Changing a helical minibinder against a Ditylenchus destructor BTB/POZ protein

The target is a BTB/POZ domain-containing protein from the nematode Ditylenchus destructor, possibly just one domain of it. The site is a mostly helical surface near the C-terminus, with both hydrophobic and acidic side chains.

Target sequence: MSVNNPTPNSEWIRLNVGGKVFQTRKDTLSRYPDTFLDRLVNGGLPSDKDESGAYLIDADPEHFRTILNYLRRGSVTLDASKVILGDLLREADFFNIEPLVDEILPRTASGMWQLANGWRGR

Starting binder, 75 residues: DELIEVVERAIRLLEELADSATDPGDRRFFRDARDFLRLALRIVRRLERRRDGGPSRSRYIVFRFALRIYRALRQ

Computed backbone of the complex, before any changes:
């Protein structure tokens, strides 16, 4: 079984998401084909850049760390009781990360149902 | 499509309940549930269009949530 580790010469990419700058390897952004970030860094989309050369992305920086960590690890740890918000689901959809959407949807539904039970006491 | 119709009816019911709610916590919950179902339905339709295949797992998750709302609110 072989493991393809990133090489030392893998390109580093800077992303300016809603005014906050994130930095990661290009291979991380390309982990899942046809996502917004994969297409952006592989030249499949027109791209705006800030003055420092970072890709400008009009998205929610509050949730982008979670998006990026999913791309890094292929999994996400969420506190389903409070933290899975419709906002994270919107961001996963915006970035077109289908396997992440498939992970968030059931947890968001579960969390909202738990709130409904507490809301009504039923 | 019966599943989609159930979800759409749940969205309308939540909208009506949010509009008539007097408690701010109730209103927030009804709006959040409505917004979730709208987003989830849009995403499911998008995913199913791209797959060219059968129904997604997410469709049944959204449907079950909508059905649970109906049952909880029939009282």
């Amino acid at each position: 079984m072989s493991v393809n580790n990133p090489t030392p010469n893998s390109e580093w990419i800077r992303l300016n998401v809603g005014g906050k700058v994130f930095q990661t390897r290009k291979d991380t952004l390309s982990r899942y084909p046809d996502t917004f970030l994969d297409r952006l860094v592989n030249g499949g989309l027109p791209s705006d850049k800030d003055e420092s050369g970072a890709y400008l992305i009009d998205a929610d920086p509050e949730h982008f760390r979670t998006i990026l960590n999913y791309l890094r690890r292929g999994s996400v740890t969420l506190d389903a009781s409070k933290v899975i918000l419709g906002d994270l689901l919107r961001e996963a959809d915006f970035f077109n990360i289908e396997p992440l959407v498939d992970e968030i949807l059931p947890r968001t539904a579960s969390g909202m149902w738990q709130l409904a039970n507490g809301w009504r006491g039923r | 499509d019966e599943l989609i119709e159930v979800v759409e009816r749940a969205i309308r019911l939540l909208e009506e309940l949010a509009d008539s709610a007097t408690d701010p916590g109730d209103r927030r919950f009804f709006r959040d549930a409505r917004d979730f179902l709208r987003l989830a339905l849009r995403i499911v339709r998008r995913l199913e269009r791209r797959r060219d295949g059968g129904p997604s797992r997410s469709r049944y998750i959204v449907f079950r949530f909508a059905l649970r709302i109906y049952r909880a609110l029939r009282q």

The binder met the site with its second and third helices. All complexes were modeled, so the structures and binding outcomes are predictions rather than measurements. Each variant was made from the best design so far, the reference, and compared with it.

The first variant combined D35E and R50K. Binder Asp35 had grazed target Arg90, and Arg50 had brushed target Asp34 and Asn96. Computed binding stayed about level, and neither change was kept. Glu35 found no steady partner, while Lys50 formed a salt bridge with target Glu98. Both changes preserved charge, which may explain the tolerance.

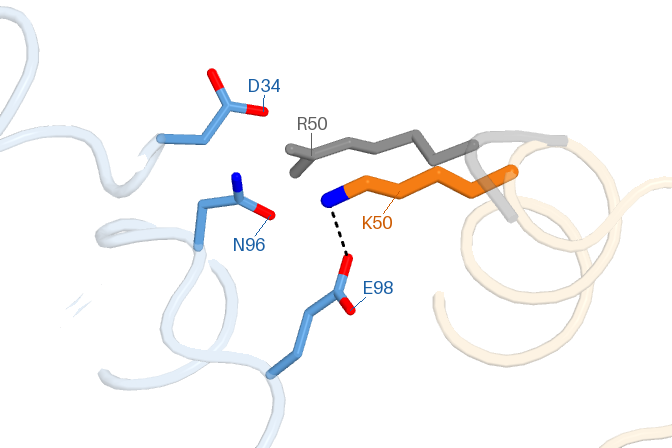
R50K near target Asp34, Asn96 and Glu98, with the old side chain gray, the new one orange and target residues blue. Dashes in these pictures mark polar contacts in a single prediction; the text follows the consensus of the predictions, so the two can differ.

I61M replaced a third-helix isoleucine that rested against target Pro106. The variant underperformed in silico and was dropped. Its pose was uncertain, but a branched side chain may fit against the proline ring better than flexible methionine.

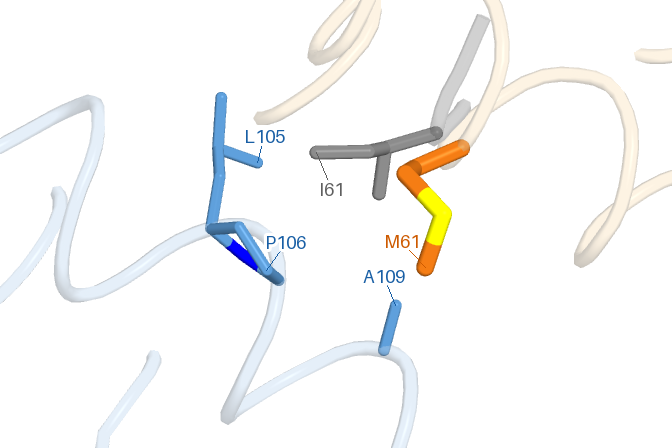
I61M with target Leu105, Pro106 and Ala109.

G54S and A72R came together. Gly54, in a binder loop, had no steady target contact, while Ala72 in the third helix touched target Trp113. Computed binding went up, and this became the reference. Ser54 stayed clear of the target, whereas Arg72 kept the tryptophan contact and hydrogen-bonded to target Asn117. Its longer reach is a plausible cause, though the changes were not separated.

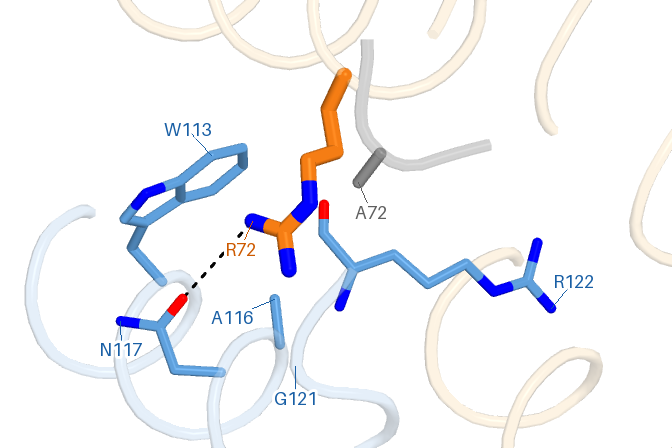
A72R with target Trp113, Ala116 and Asn117.

F29M exchanged a second-helix ring that lay against target Ala116 and Trp119. It was predicted to be helpful and was carried forward. Met29 retained only the Trp119 contact, and binder Arg46 gained a hydrogen bond to target Asn96. Perhaps the flexible side chain let the helix settle better, but the contacts give no clear explanation.

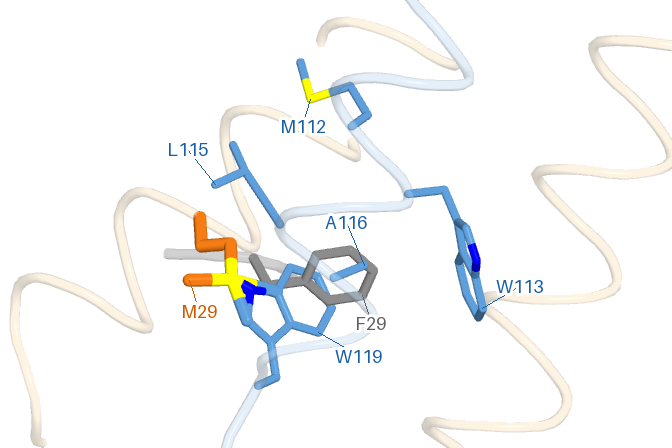
F29M with target Leu115, Ala116 and Trp119.

R68M altered a third-helix arginine lying against target Trp113. Computed binding went down, so arginine stayed. Met68 still touched the ring, but binder Ile69 shifted from Trp113 to Trp119, and the Arg46 hydrogen bond to target Asn96 disappeared, among other rearrangements. Arginine's flat, charged tip may suit the aromatic face better.

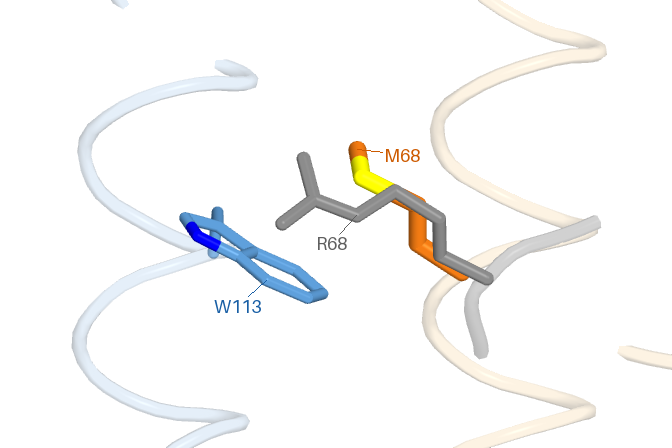
R68M beside target Trp113.

S58L changed a third-helix serine that hydrogen-bonded to target Asp102. This variant outperformed the reference in silico and replaced it. Leu58 leaned on target Leu105. Elsewhere, binder Met29 reached target Leu115, Phe36 touched Leu89, and Arg50 left Asn96 and paired with Glu98. Burying hydrophobic surface was probably worth more than a hydrogen bond that water could also supply.

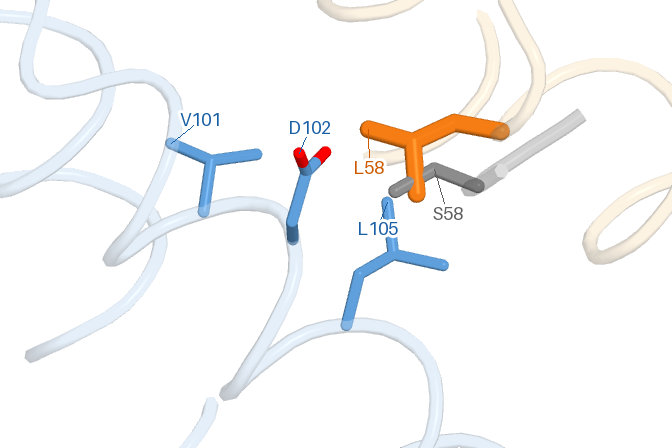
S58L with target Val101, Asp102 and Leu105.

F65L shrank the third-helix residue covering target Ala109, Met112 and Trp113. The change was predicted to be harmless but brought no gain, and Phe65 stayed. Leucine reached the same partners, with some contacts traded elsewhere, suggesting that this patch needs hydrophobic bulk more than a ring.

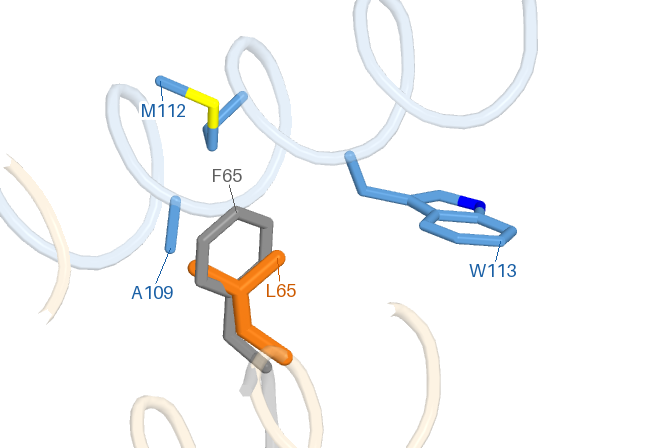
F65L with target Ala109, Met112 and Trp113.

R72L revisited the binder arginine that now touched target Trp113 and hydrogen-bonded to the backbone of Trp119. Computed binding hardly moved, and Arg72 was retained. Leu72 nestled among target Trp113, Ala116, Trp119 and Arg120. Broader nonpolar contact apparently made up for the hydrogen bond, so reach may matter more here than charge.

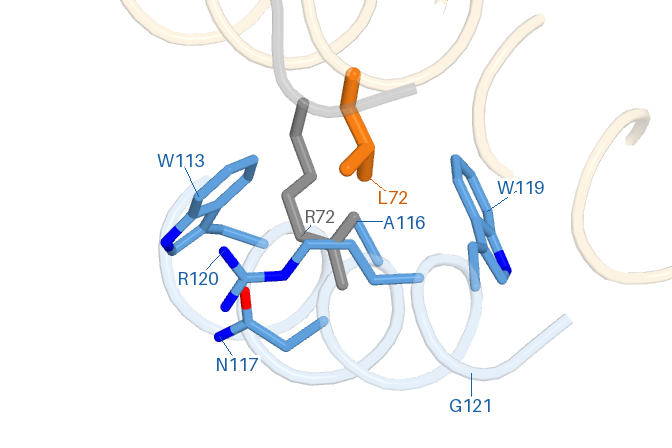
R72L with target Trp113, Ala116, Trp119 and Arg120.

R57G removed a third-helix side chain that formed a salt bridge with target Asp102. The variant matched the reference in silico and was not adopted. Gly57 had no steady target contact, implying that the bridge contributed little, as is common for solvent-exposed ion pairs.

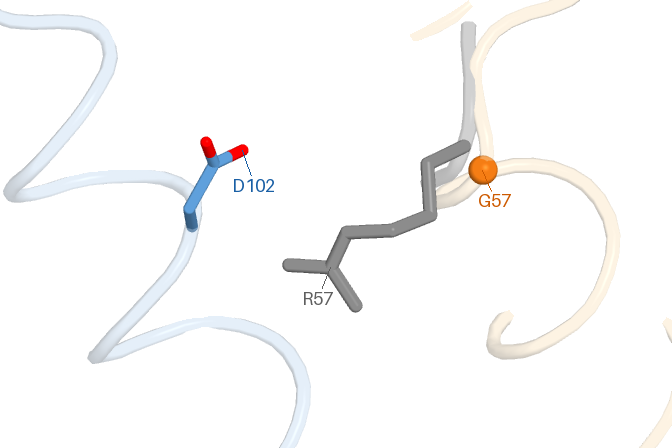
R57G beside target Asp102.

R46H changed the second-helix arginine paired with target Asp93. Computed binding fell sharply, and the change was rejected. No reliable pose emerged. Histidine is shorter and mostly neutral, so it probably could not maintain the salt bridge.

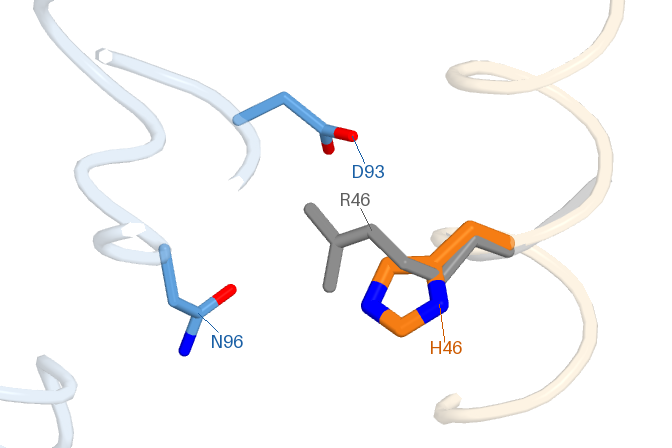
R46H placed on the reference pose, with target Asp93 and Asn96.

R57W put a tryptophan in place of the binder arginine paired with target Asp102. It was predicted to be very harmful and was discarded, with no dependable pose to inspect. Since glycine had been tolerated, the bulky ring is a likelier culprit than the missing salt bridge, perhaps through crowding.

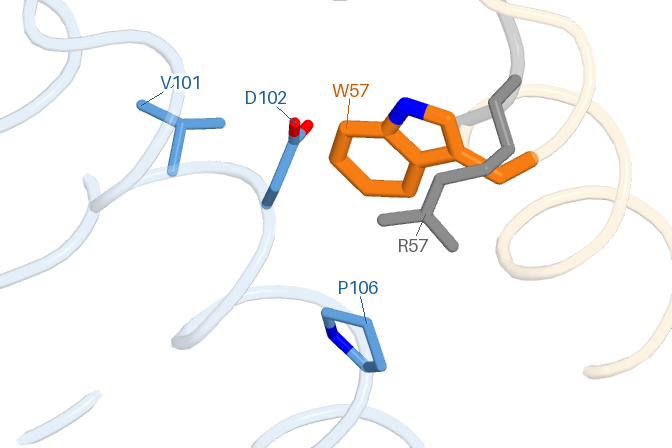
R57W placed on the reference pose, with target Val101, Asp102 and Pro106.

A33G and F36Y were made together in the second helix. Ala33 had only skimmed target Met112, while Phe36 sat among target Leu89, Leu105, Thr108, Ala109 and Met112. The pair underperformed badly in silico and was dropped. The model could not place the binder with confidence. Glycine may have loosened the helix, or tyrosine may have forced a hydroxyl into a greasy pocket; their effects cannot be separated.

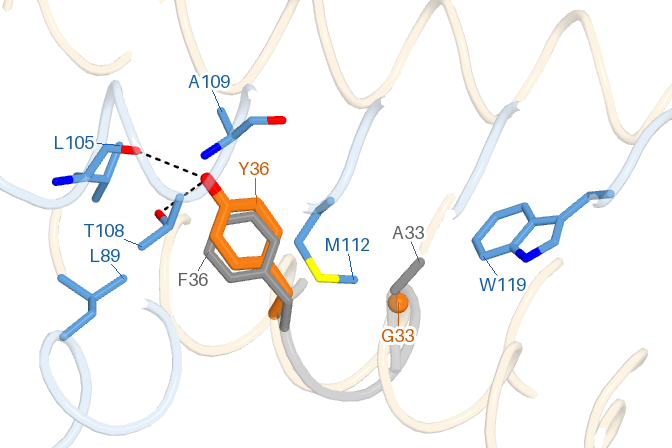
F36Y and A33G with target Leu89, Leu105, Thr108, Ala109 and Met112.

L14D changed a first-helix leucine with no steady target contact. Computed binding dropped steeply, and leucine was kept. No convincing pose was found. Leu14 probably belongs to the binder's own core, where a buried charge would upset the bundle that positions the interface helices.

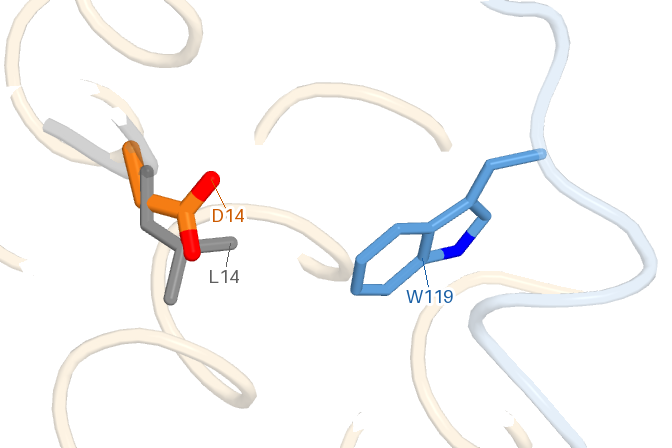
L14D placed on the reference pose, with target Trp119.

A33L enlarged the second-helix alanine that just reached target Met112. Computed binding rose, making this the new reference. Leu33 pressed against target Met112 and Ala116, and binder Ile43 picked up target Leu105, although binder Asp32 lost its contact with Met112. Leucine likely filled hydrophobic space that alanine had left empty.

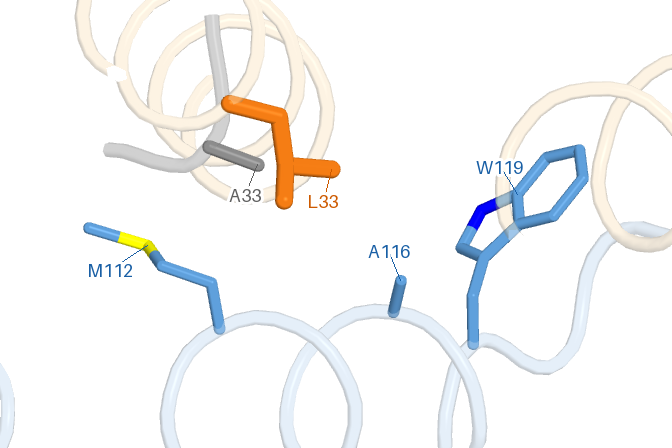
A33L with target Met112, Ala116 and Trp119.

R46M replaced the binder arginine that bridged to target Asp93 and hydrogen-bonded to Asn96. The variant fell far below the reference in silico and was set aside. Its pose was unresolved. Methionine offers much of arginine's length without its charge or hydrogen-bond donors, so this result and the histidine one both point to the charged tip as the important part.

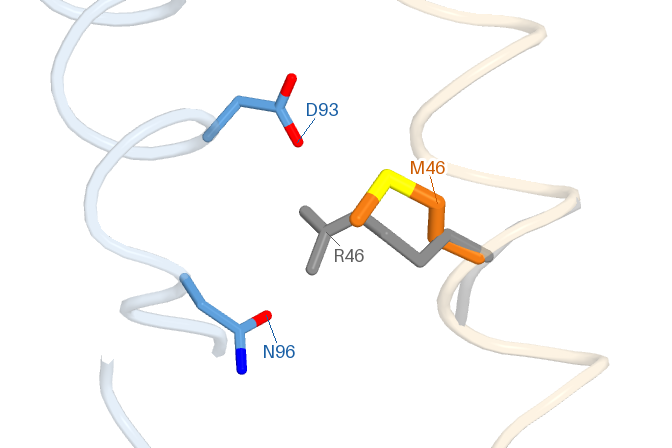
R46M placed on the reference pose, with target Asp93 and Asn96.

D32T changed a second-helix aspartate in marginal contact with target Met112. It was predicted to be neutral and was not kept. Thr32 lay against Met112 and binder Arg57 hydrogen-bonded to the backbone of target Asp102, but binder Phe36 lost target Leu105. These shifts may have canceled out.

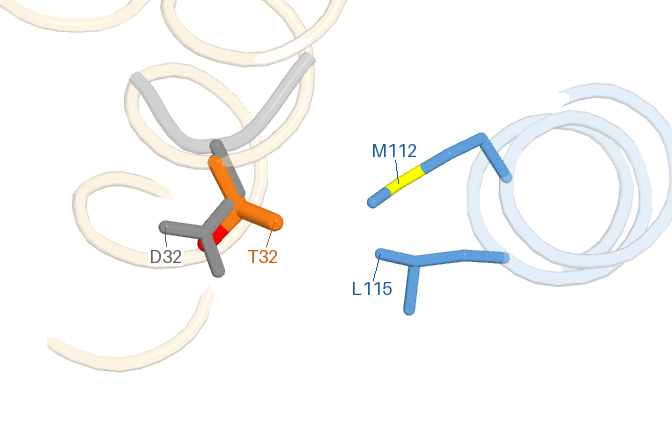
D32T with target Met112 and Leu115.

The best design overall was the reference established by A33L, carrying F29M, A33L, G54S, S58L and A72R. It far outperformed the start in silico, with a confidently predicted interface.

Final binder: DELIEVVERAIRLLEELADSATDPGDRRMFRDLRDFLRLALRIVRRLERRRDGSPSRLRYIVFRFALRIYRRLRQ

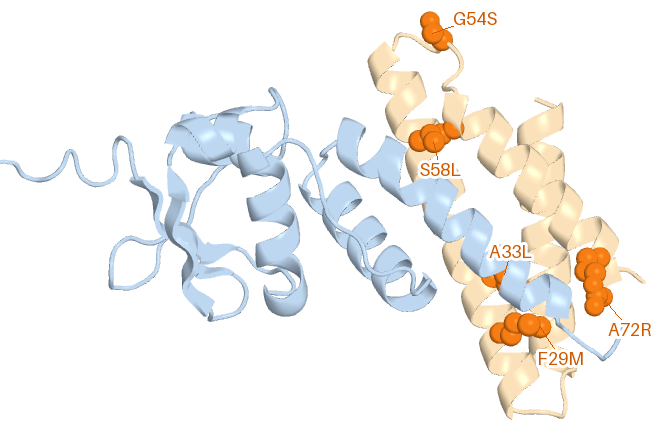
The final complex, with the target pale blue, the binder pale orange and side chains that differ from the start as orange spheres.

For this target, the predictions favor broad hydrophobic coverage of the surface from Leu89 to Trp119. Binder Phe36 sits at its center, flanked by Leu39 and Ile43, with leucine preferred at 33 against target Met112 and Ala116 and at 58 against Leu105. Isoleucine suits position 61 over target Pro106, and either phenylalanine or leucine serves at 65. Around the target's tryptophans, the models favor methionine at 29 beside Trp119 and arginine at 68 against Trp113, and accept arginine or leucine at 72.

At the acidic edge, the predictions favor arginine at binder position 46, facing target Asp93 and Asn96. Binder Arg42, Arg50 and Arg51 add salt bridges in the final model, though their individual worth was not established, and the bridge from Arg57 appears dispensable. The things to avoid, by these predictions, are losing the charged tip at 46, methionine at 61 or 68, a bulky ring at 57, glycine at 33 combined with tyrosine at 36, and a charge at the probable core position 14.